# Fitting a minibinder to methylmalonyl-CoA epimerase

This site on a bacterial methylmalonyl-CoA epimerase mixes nonpolar side chains and histidines with lysines, arginines and aspartates. The chemical problem is to cover the greasy surface while leaving each nearby charge either a partner or access to water. The binder is a helical miniprotein of 63 residues.

Target sequence: MFKGIDHVSIAVENLEEAVALYVERFGACIKHREFIEKDGVEVATVDIGGMCIELVEGKRSDSPIRKFVEKRGPGIHHIAFEVDDIEAALASLEAASIQLIDKKPRAGKEGSLVAFVHPASTQKILYEIVQKNPTAR

Starting binder: GFYTDEDVKEDYRNEGLKKASELVKVQIEYGLLSPETALRVAKEFGDKKLEKALEEQIKRDNQ

The two are predicted to dock like this:
Amino acid sequence: MFKGIDHVSIAVENLEEAVALYVERFGACIKHREFIEKDGVEVATVDIGGMCIELVEGKRSDSPIRKFVEKRGPGIHHIAFEVDDIEAALASLEAASIQLIDKKPRAGKEGSLVAFVHPASTQKILYEIVQKNPTAR
Amino acid sequence: GFYTDEDVKEDYRNEGLKKASELVKVQIEYGLLSPETALRVAKEFGDKKLEKALEEQIKRDNQ
Repeated sequence: MFKGIDHVSIAVENLEEAVALYVERFGACIKHREFIEKDGVEVATVDIGGMCIELVEGKRSDSPIRKFVEKRGPGIHHIAFEVDDIEAALASLEAASIQLIDKKPRAGKEGSLVAFVHPASTQKILYEIVQKNPTAR
Repeated sequence: GFYTDEDVKEDYRNEGLKKASELVKVQIEYGLLSPETALRVAKEFGDKKLEKALEEQIKRDNQ
């Protein structure tokens, strides 16, 4: 069962300008900031009315986010749906002939499980499925 | 989360060369995997067609 949108991830050219836009014009609050060394990305997570937006800037030339922005411009990178049971959700999507990038869940943040849906079946929109794990077992 | 070398290697081992190559292409297209990481793995698993395509892409991207 899909519970709703967990977050929207947006690739941007300049993180400080994007954060300023969201905080100063859209009334967002900064929840978290992080540099992820492995991927060369800086992330600012902001909240608007309980909705989580991840603003992401690729800081190195080899960052997947930098490459994404250089080829496609800034914009929505992916939309994440929260589910109670990611294995059941993936099985349901496959039964409906929705293509998957990840047939099995992968480890995500803070003990979560995640999987990407193949955009060919979803109007070229990249979707992520997330099962939060802090209370699950 | 972005795909690591190990994630891509698991695709080659579990899905075979043709399917793994297709997954790499979509992962790159949607900003989940760098071409440089993909090239290292493609070389390791002998995916020659993808290796050549990625070398050309990286060259174009650096111009």

Every structure and binding effect described here is a computed prediction, and none of these binders has been made or tested. Each step mutates the running best, initially the starting binder, and is compared with it.

## The second helix and the loop that follows

Step 1 is V26R. The binder's Val26, in helix 2, rests against target Ile101, His118 and Pro119. The variant scores far below the running best. No reliable binding pose emerges, probably because a long, charged arginine cannot fit where a small nonpolar side chain sits.

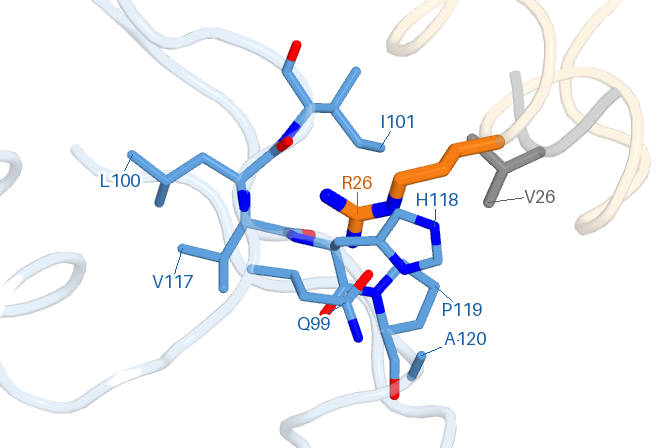
V26R laid onto the earlier design's pose near target Ile101, His118 and Pro119, with the old side chain gray, the new one orange and target residues blue. The close-ups each come from a single predicted structure, whose polar contacts are dashed; the text goes by what most predictions agree on, which may be fewer bonds.

Step 2, L33F, changes a loop leucine that only grazes target Pro64. It scores below the running best. Phenylalanine reaches Pro64 no better, and the binder's Leu32 loses its packing against target His77, so the ring may be disturbing the loop.

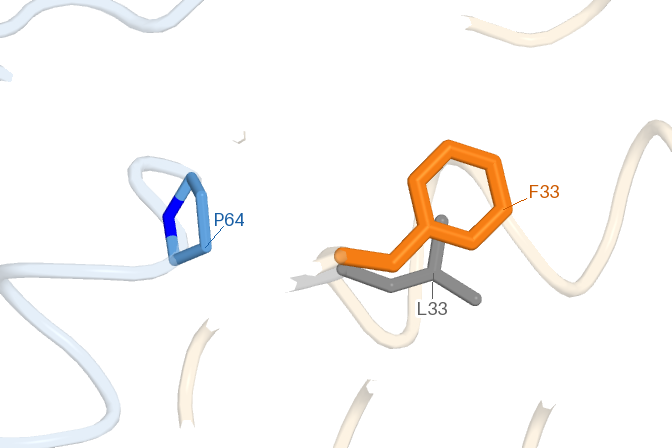
L33F beside target Pro64.

In the same loop, Gly31 makes a backbone hydrogen bond to target His77. Step 3 applies G31M, and the result falls below the running best. Methionine keeps that bond and lies against target Phe68, Lys71 and Arg72. Although other contacts appear too, binder Gly1 and Asp7 lose their links to target Arg106, and binder Glu15 its salt bridge to target Lys103. The added bulk may shift the whole binder.

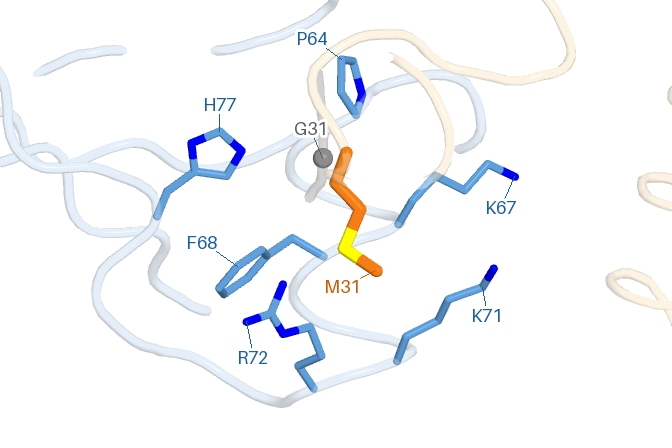
G31M with target Phe68, Lys71, Arg72 and His77.

## The margins of the interface

Step 4 brings D11M to helix 1, where the aspartate has no lasting contact with the target. This design scores above the starting binder and becomes the running best. Methionine only brushes target Ile101 and Asp102, while binder Leu23 loosens its contact with Ile101. The gain may come from removing a negative charge near Asp102 and offering Ile101 a nonpolar neighbor.

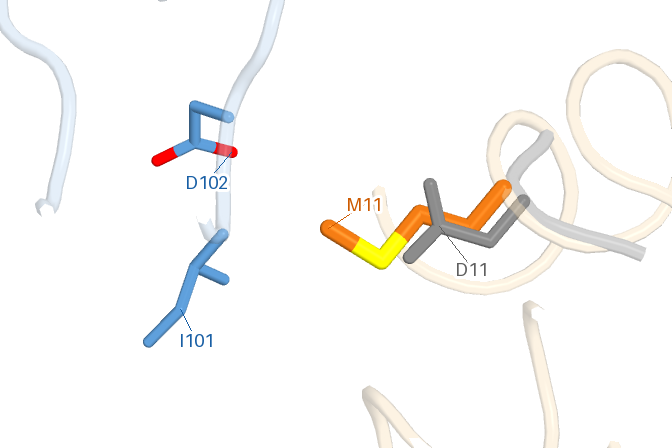
D11M near target Ile101 and Asp102.

The binder's loop residue Ser34 skims target Asp62 and Pro64. With S34V in step 5, the score is essentially unchanged, so serine stays. Valine settles against target Pro64 and Lys67, but binder Thr4 leaves target Lys38, and the two effects may cancel.

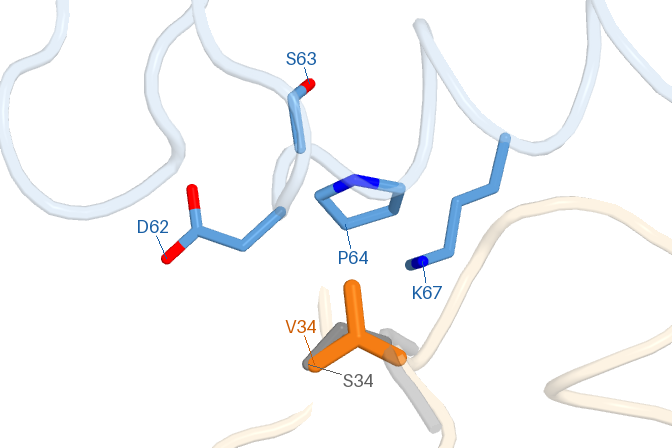
S34V among target Asp62, Ser63, Pro64 and Lys67.

Step 6 is L23H, at a helix 2 leucine now in light contact with target Leu100, Ile101 and His118. The variant comes in below the running best. Histidine hydrogen-bonds to the backbone of Leu100 and Ile101 and leans on Ile101, but the binder's Thr4 and Glu15 lose their contacts with target Lys38 and Lys103. The new bonds may not repay the cost of taking a polar ring out of water.

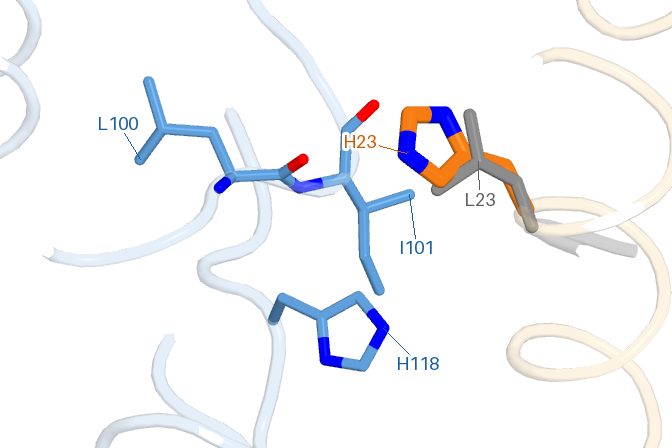
L23H with target Leu100, Ile101 and His118.

Step 7, L33M, returns to the leucine at the edge of target Pro64. It scores level with the running best and is not kept. Methionine makes the same glancing contact, and its flexibility may suit the loop better than phenylalanine's rigid ring.

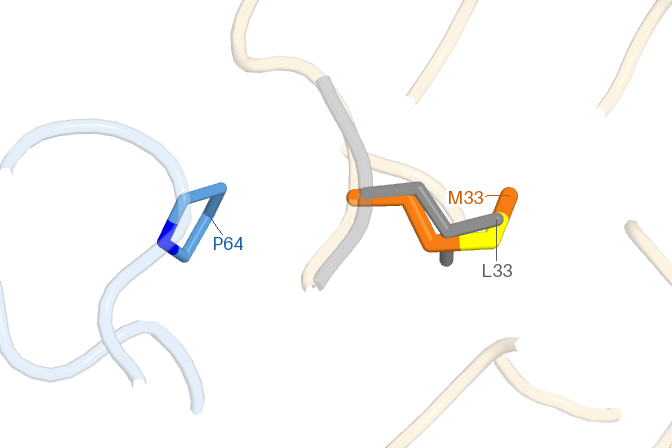
L33M beside target Pro64.

In step 8, L23E replaces the leucine lying near target Leu100, Ile101 and His118. The score drops far below that of the running best. Glutamate finds no stable partner on the target. Together with the histidine result, this suggests that the position needs a nonpolar side chain, whether to shield this patch or to support the binder's fold.

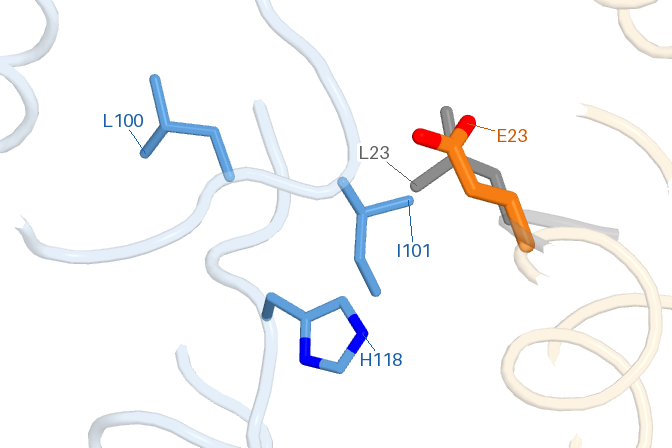
L23E near target Leu100, Ile101 and His118.

Glu29, late in the binder's helix 2, makes only slight contact with target Phe68 and Arg72. Step 9 introduces E29Y, which scores about even with the running best and is set aside. The new residue lies against Arg72 and forms a backbone hydrogen bond with it, and binder Asp61 pairs with target Lys71. These additions bring no evident benefit.

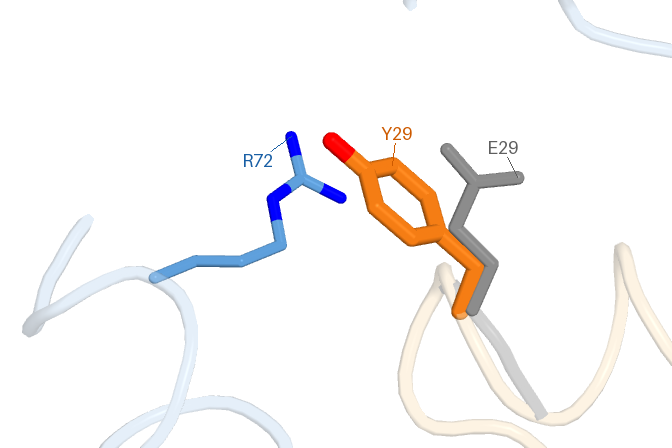
E29Y next to target Arg72.

## Around the target's lysines

Step 10 is T4Q, in the N-terminal loop, where threonine rests on target Lys38. The score hardly moves, and Thr4 remains. Glutamine keeps that contact and adds a hydrogen bond to target Asp39, which may be worth little if water serves Asp39 equally well.

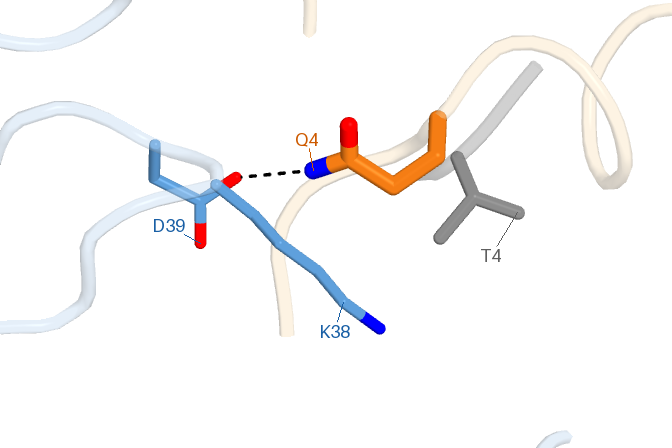
T4Q with target Lys38 and Asp39.

Step 11, E15R, reverses the charge of a helix 1 glutamate that forms a salt bridge with target Lys103. The variant scores above the running best and takes its place. Arginine packs along Lys103 despite their like charges. Its long side chain may gain enough contact to offset the repulsion, though the contacts do not fully explain the result.

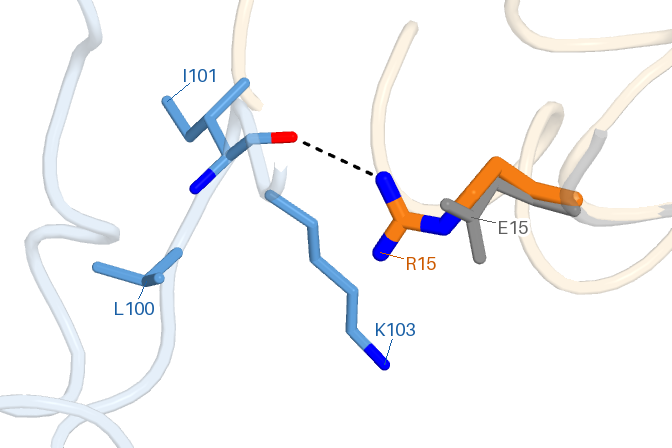
E15R near target Leu100, Ile101 and Lys103.

Early in helix 3, the binder's Pro35 sits against target Lys67. P35L, in step 12, lifts the score above the running best and is carried forward with D11M and E15R. Leucine also lies on Lys67, perhaps covering its hydrocarbon stem better. Binder Tyr3 gains a backbone hydrogen bond to target Lys38, while binder Glu36 loses its salt bridge to Lys67 and sits near the like charge of target Asp62.

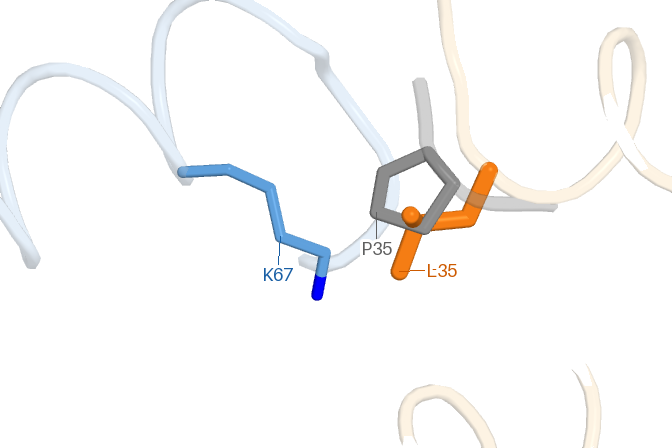
P35L against target Lys67.

Step 13 makes the mutation D5E in helix 1, at an aspartate with no persistent target contact. It ties with the running best and is not adopted. Glutamate keeps the charge and likewise finds no partner. The backbone bond from binder Tyr3 to target Lys38 disappears at no apparent cost.

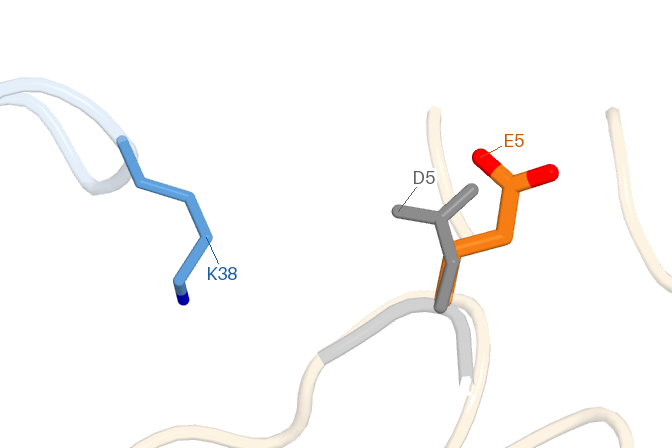
D5E and target Lys38.

## The aromatic residues and their neighbors

In the binder's N-terminal loop, Phe2 nestles among target Asp39, Val41, Pro64 and Ile65. Step 14, F2Y, scores on a par with the running best, so phenylalanine stays. Tyrosine instead contacts target Ile65, His77 and Phe116 and makes a backbone hydrogen bond with Arg106, while binder Leu32 loses His77. The region appears to accept an aromatic ring in more than one position.

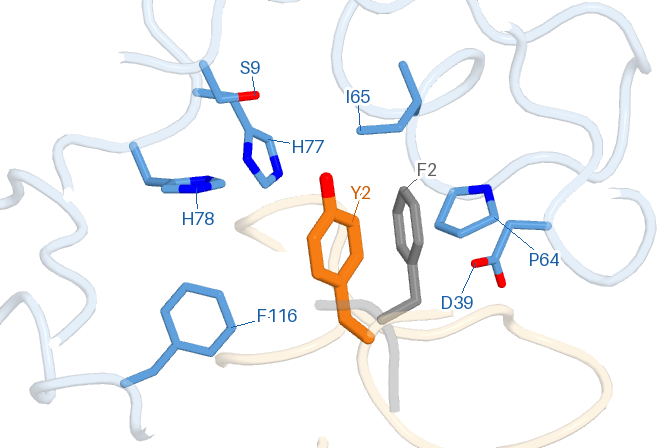
F2Y among target Asp39, Pro64, Ile65, His77 and Phe116.

Step 15 applies E29Y to a design that now carries E15R and P35L, with Glu29 still just reaching target Phe68 and Arg72. Here it scores below the running best. Tyrosine rests on Arg72 without the earlier backbone bond, and binder Tyr3 loses its bond to target Lys38. That loss cost nothing with D5E, so the cause is unclear, but a mutation's effect can evidently depend on its background.

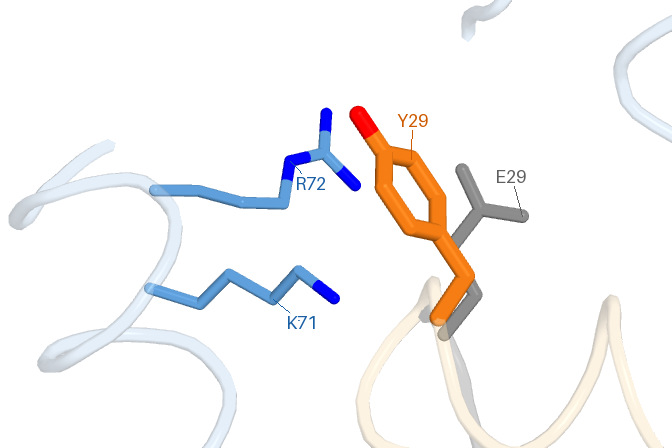
E29Y with target Lys71 and Arg72.

Step 16 is Y3E. The loop tyrosine lies across target Asp102, Arg106 and Phe116, hydrogen-bonds to Asp102, and makes a backbone bond with Lys38. This variant lands far below the running best. Glutamate keeps the backbone bond and forms a salt bridge with Arg106, but it abandons Phe116 and puts negative charge beside Asp102. The ion pair seems a poor substitute for a ring that both packs and hydrogen-bonds.

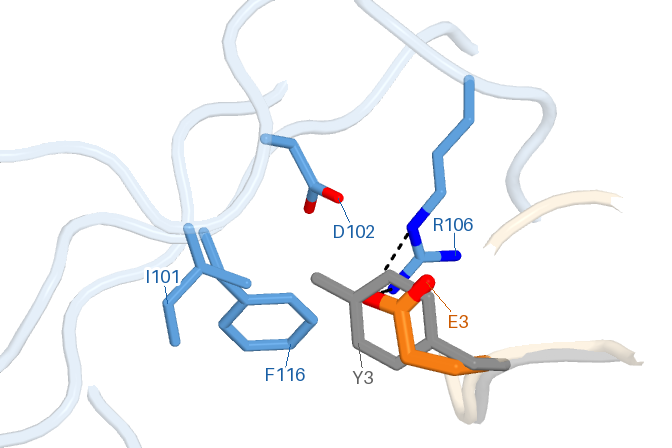
Y3E with target Ile101, Asp102, Arg106 and Phe116.

Step 17, L32E, alters the loop leucine tucked against target His77, Phe116 and Leu126. It scores below the running best. Glutamate keeps those neighbors and hydrogen-bonds to target His77 and His78, but burying a carboxylate beside Phe116 and Leu126 probably costs more than the bonds return.

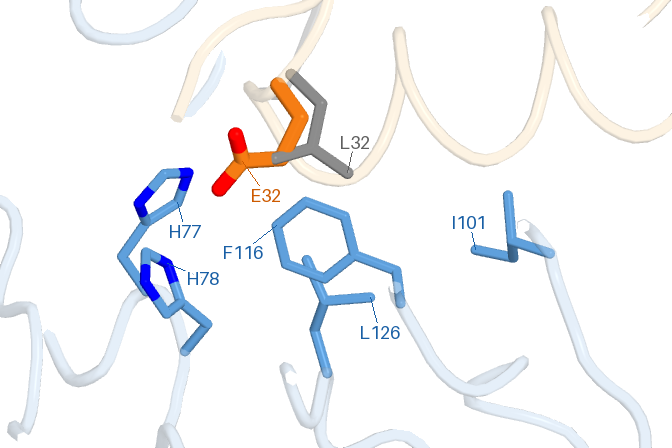
L32E among target His77, His78, Phe116 and Leu126.

## The assembled interface

The best design overall is D11M/E15R/P35L. It scores far above the starting binder, and its interface is predicted with confidence. In this model, binder Arg15 also hydrogen-bonds to the backbone of target Ile101, and binder Asp61 pairs with target Lys67.

Final binder: GFYTDEDVKEMYRNRGLKKASELVKVQIEYGLLSLETALRVAKEFGDKKLEKALEEQIKRDNQ

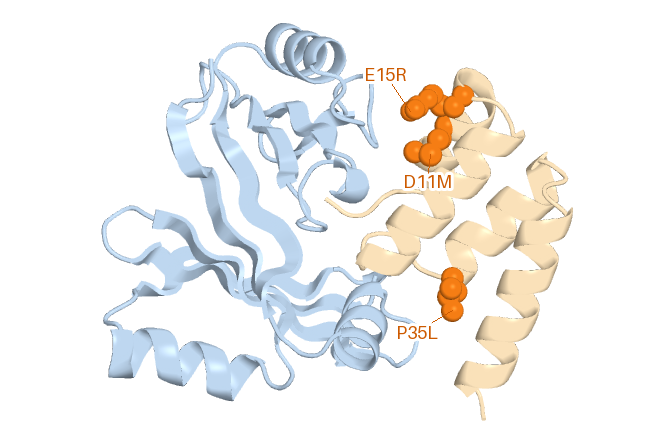
The final complex, with the target pale blue, the binder pale orange and the side chains that differ from the start as orange spheres.

## What this target wants

The predictions favor keeping the binder's nonpolar and aromatic core contacts: a compact Val26 against target His118 and Pro119, Leu32 against target His77, Phe116 and Leu126, and Tyr3 across target Asp102, Arg106 and Phe116. Binder position 2 accepts phenylalanine or tyrosine, position 23 prefers leucine to the polar residues tried, and position 31 prefers glycine to methionine. Binder Tyr30, on target Arg72, Pro119 and Leu126, and binder Asp7, paired with target Arg106, also belong to the modelled interface but were never varied.

The predicted gains lie at the edges: methionine at binder position 11 near target Ile101, arginine at 15 along target Lys103, and leucine at 35 on target Lys67. The models disfavor the charged replacements tried at binder positions 3, 23, 26 and 32, and added aromatic bulk at 29 or 33. They also caution against judging a mutation by its hydrogen bonds and salt bridges alone, since several variants gain one without scoring higher, while two of the retained mutations give up a salt bridge.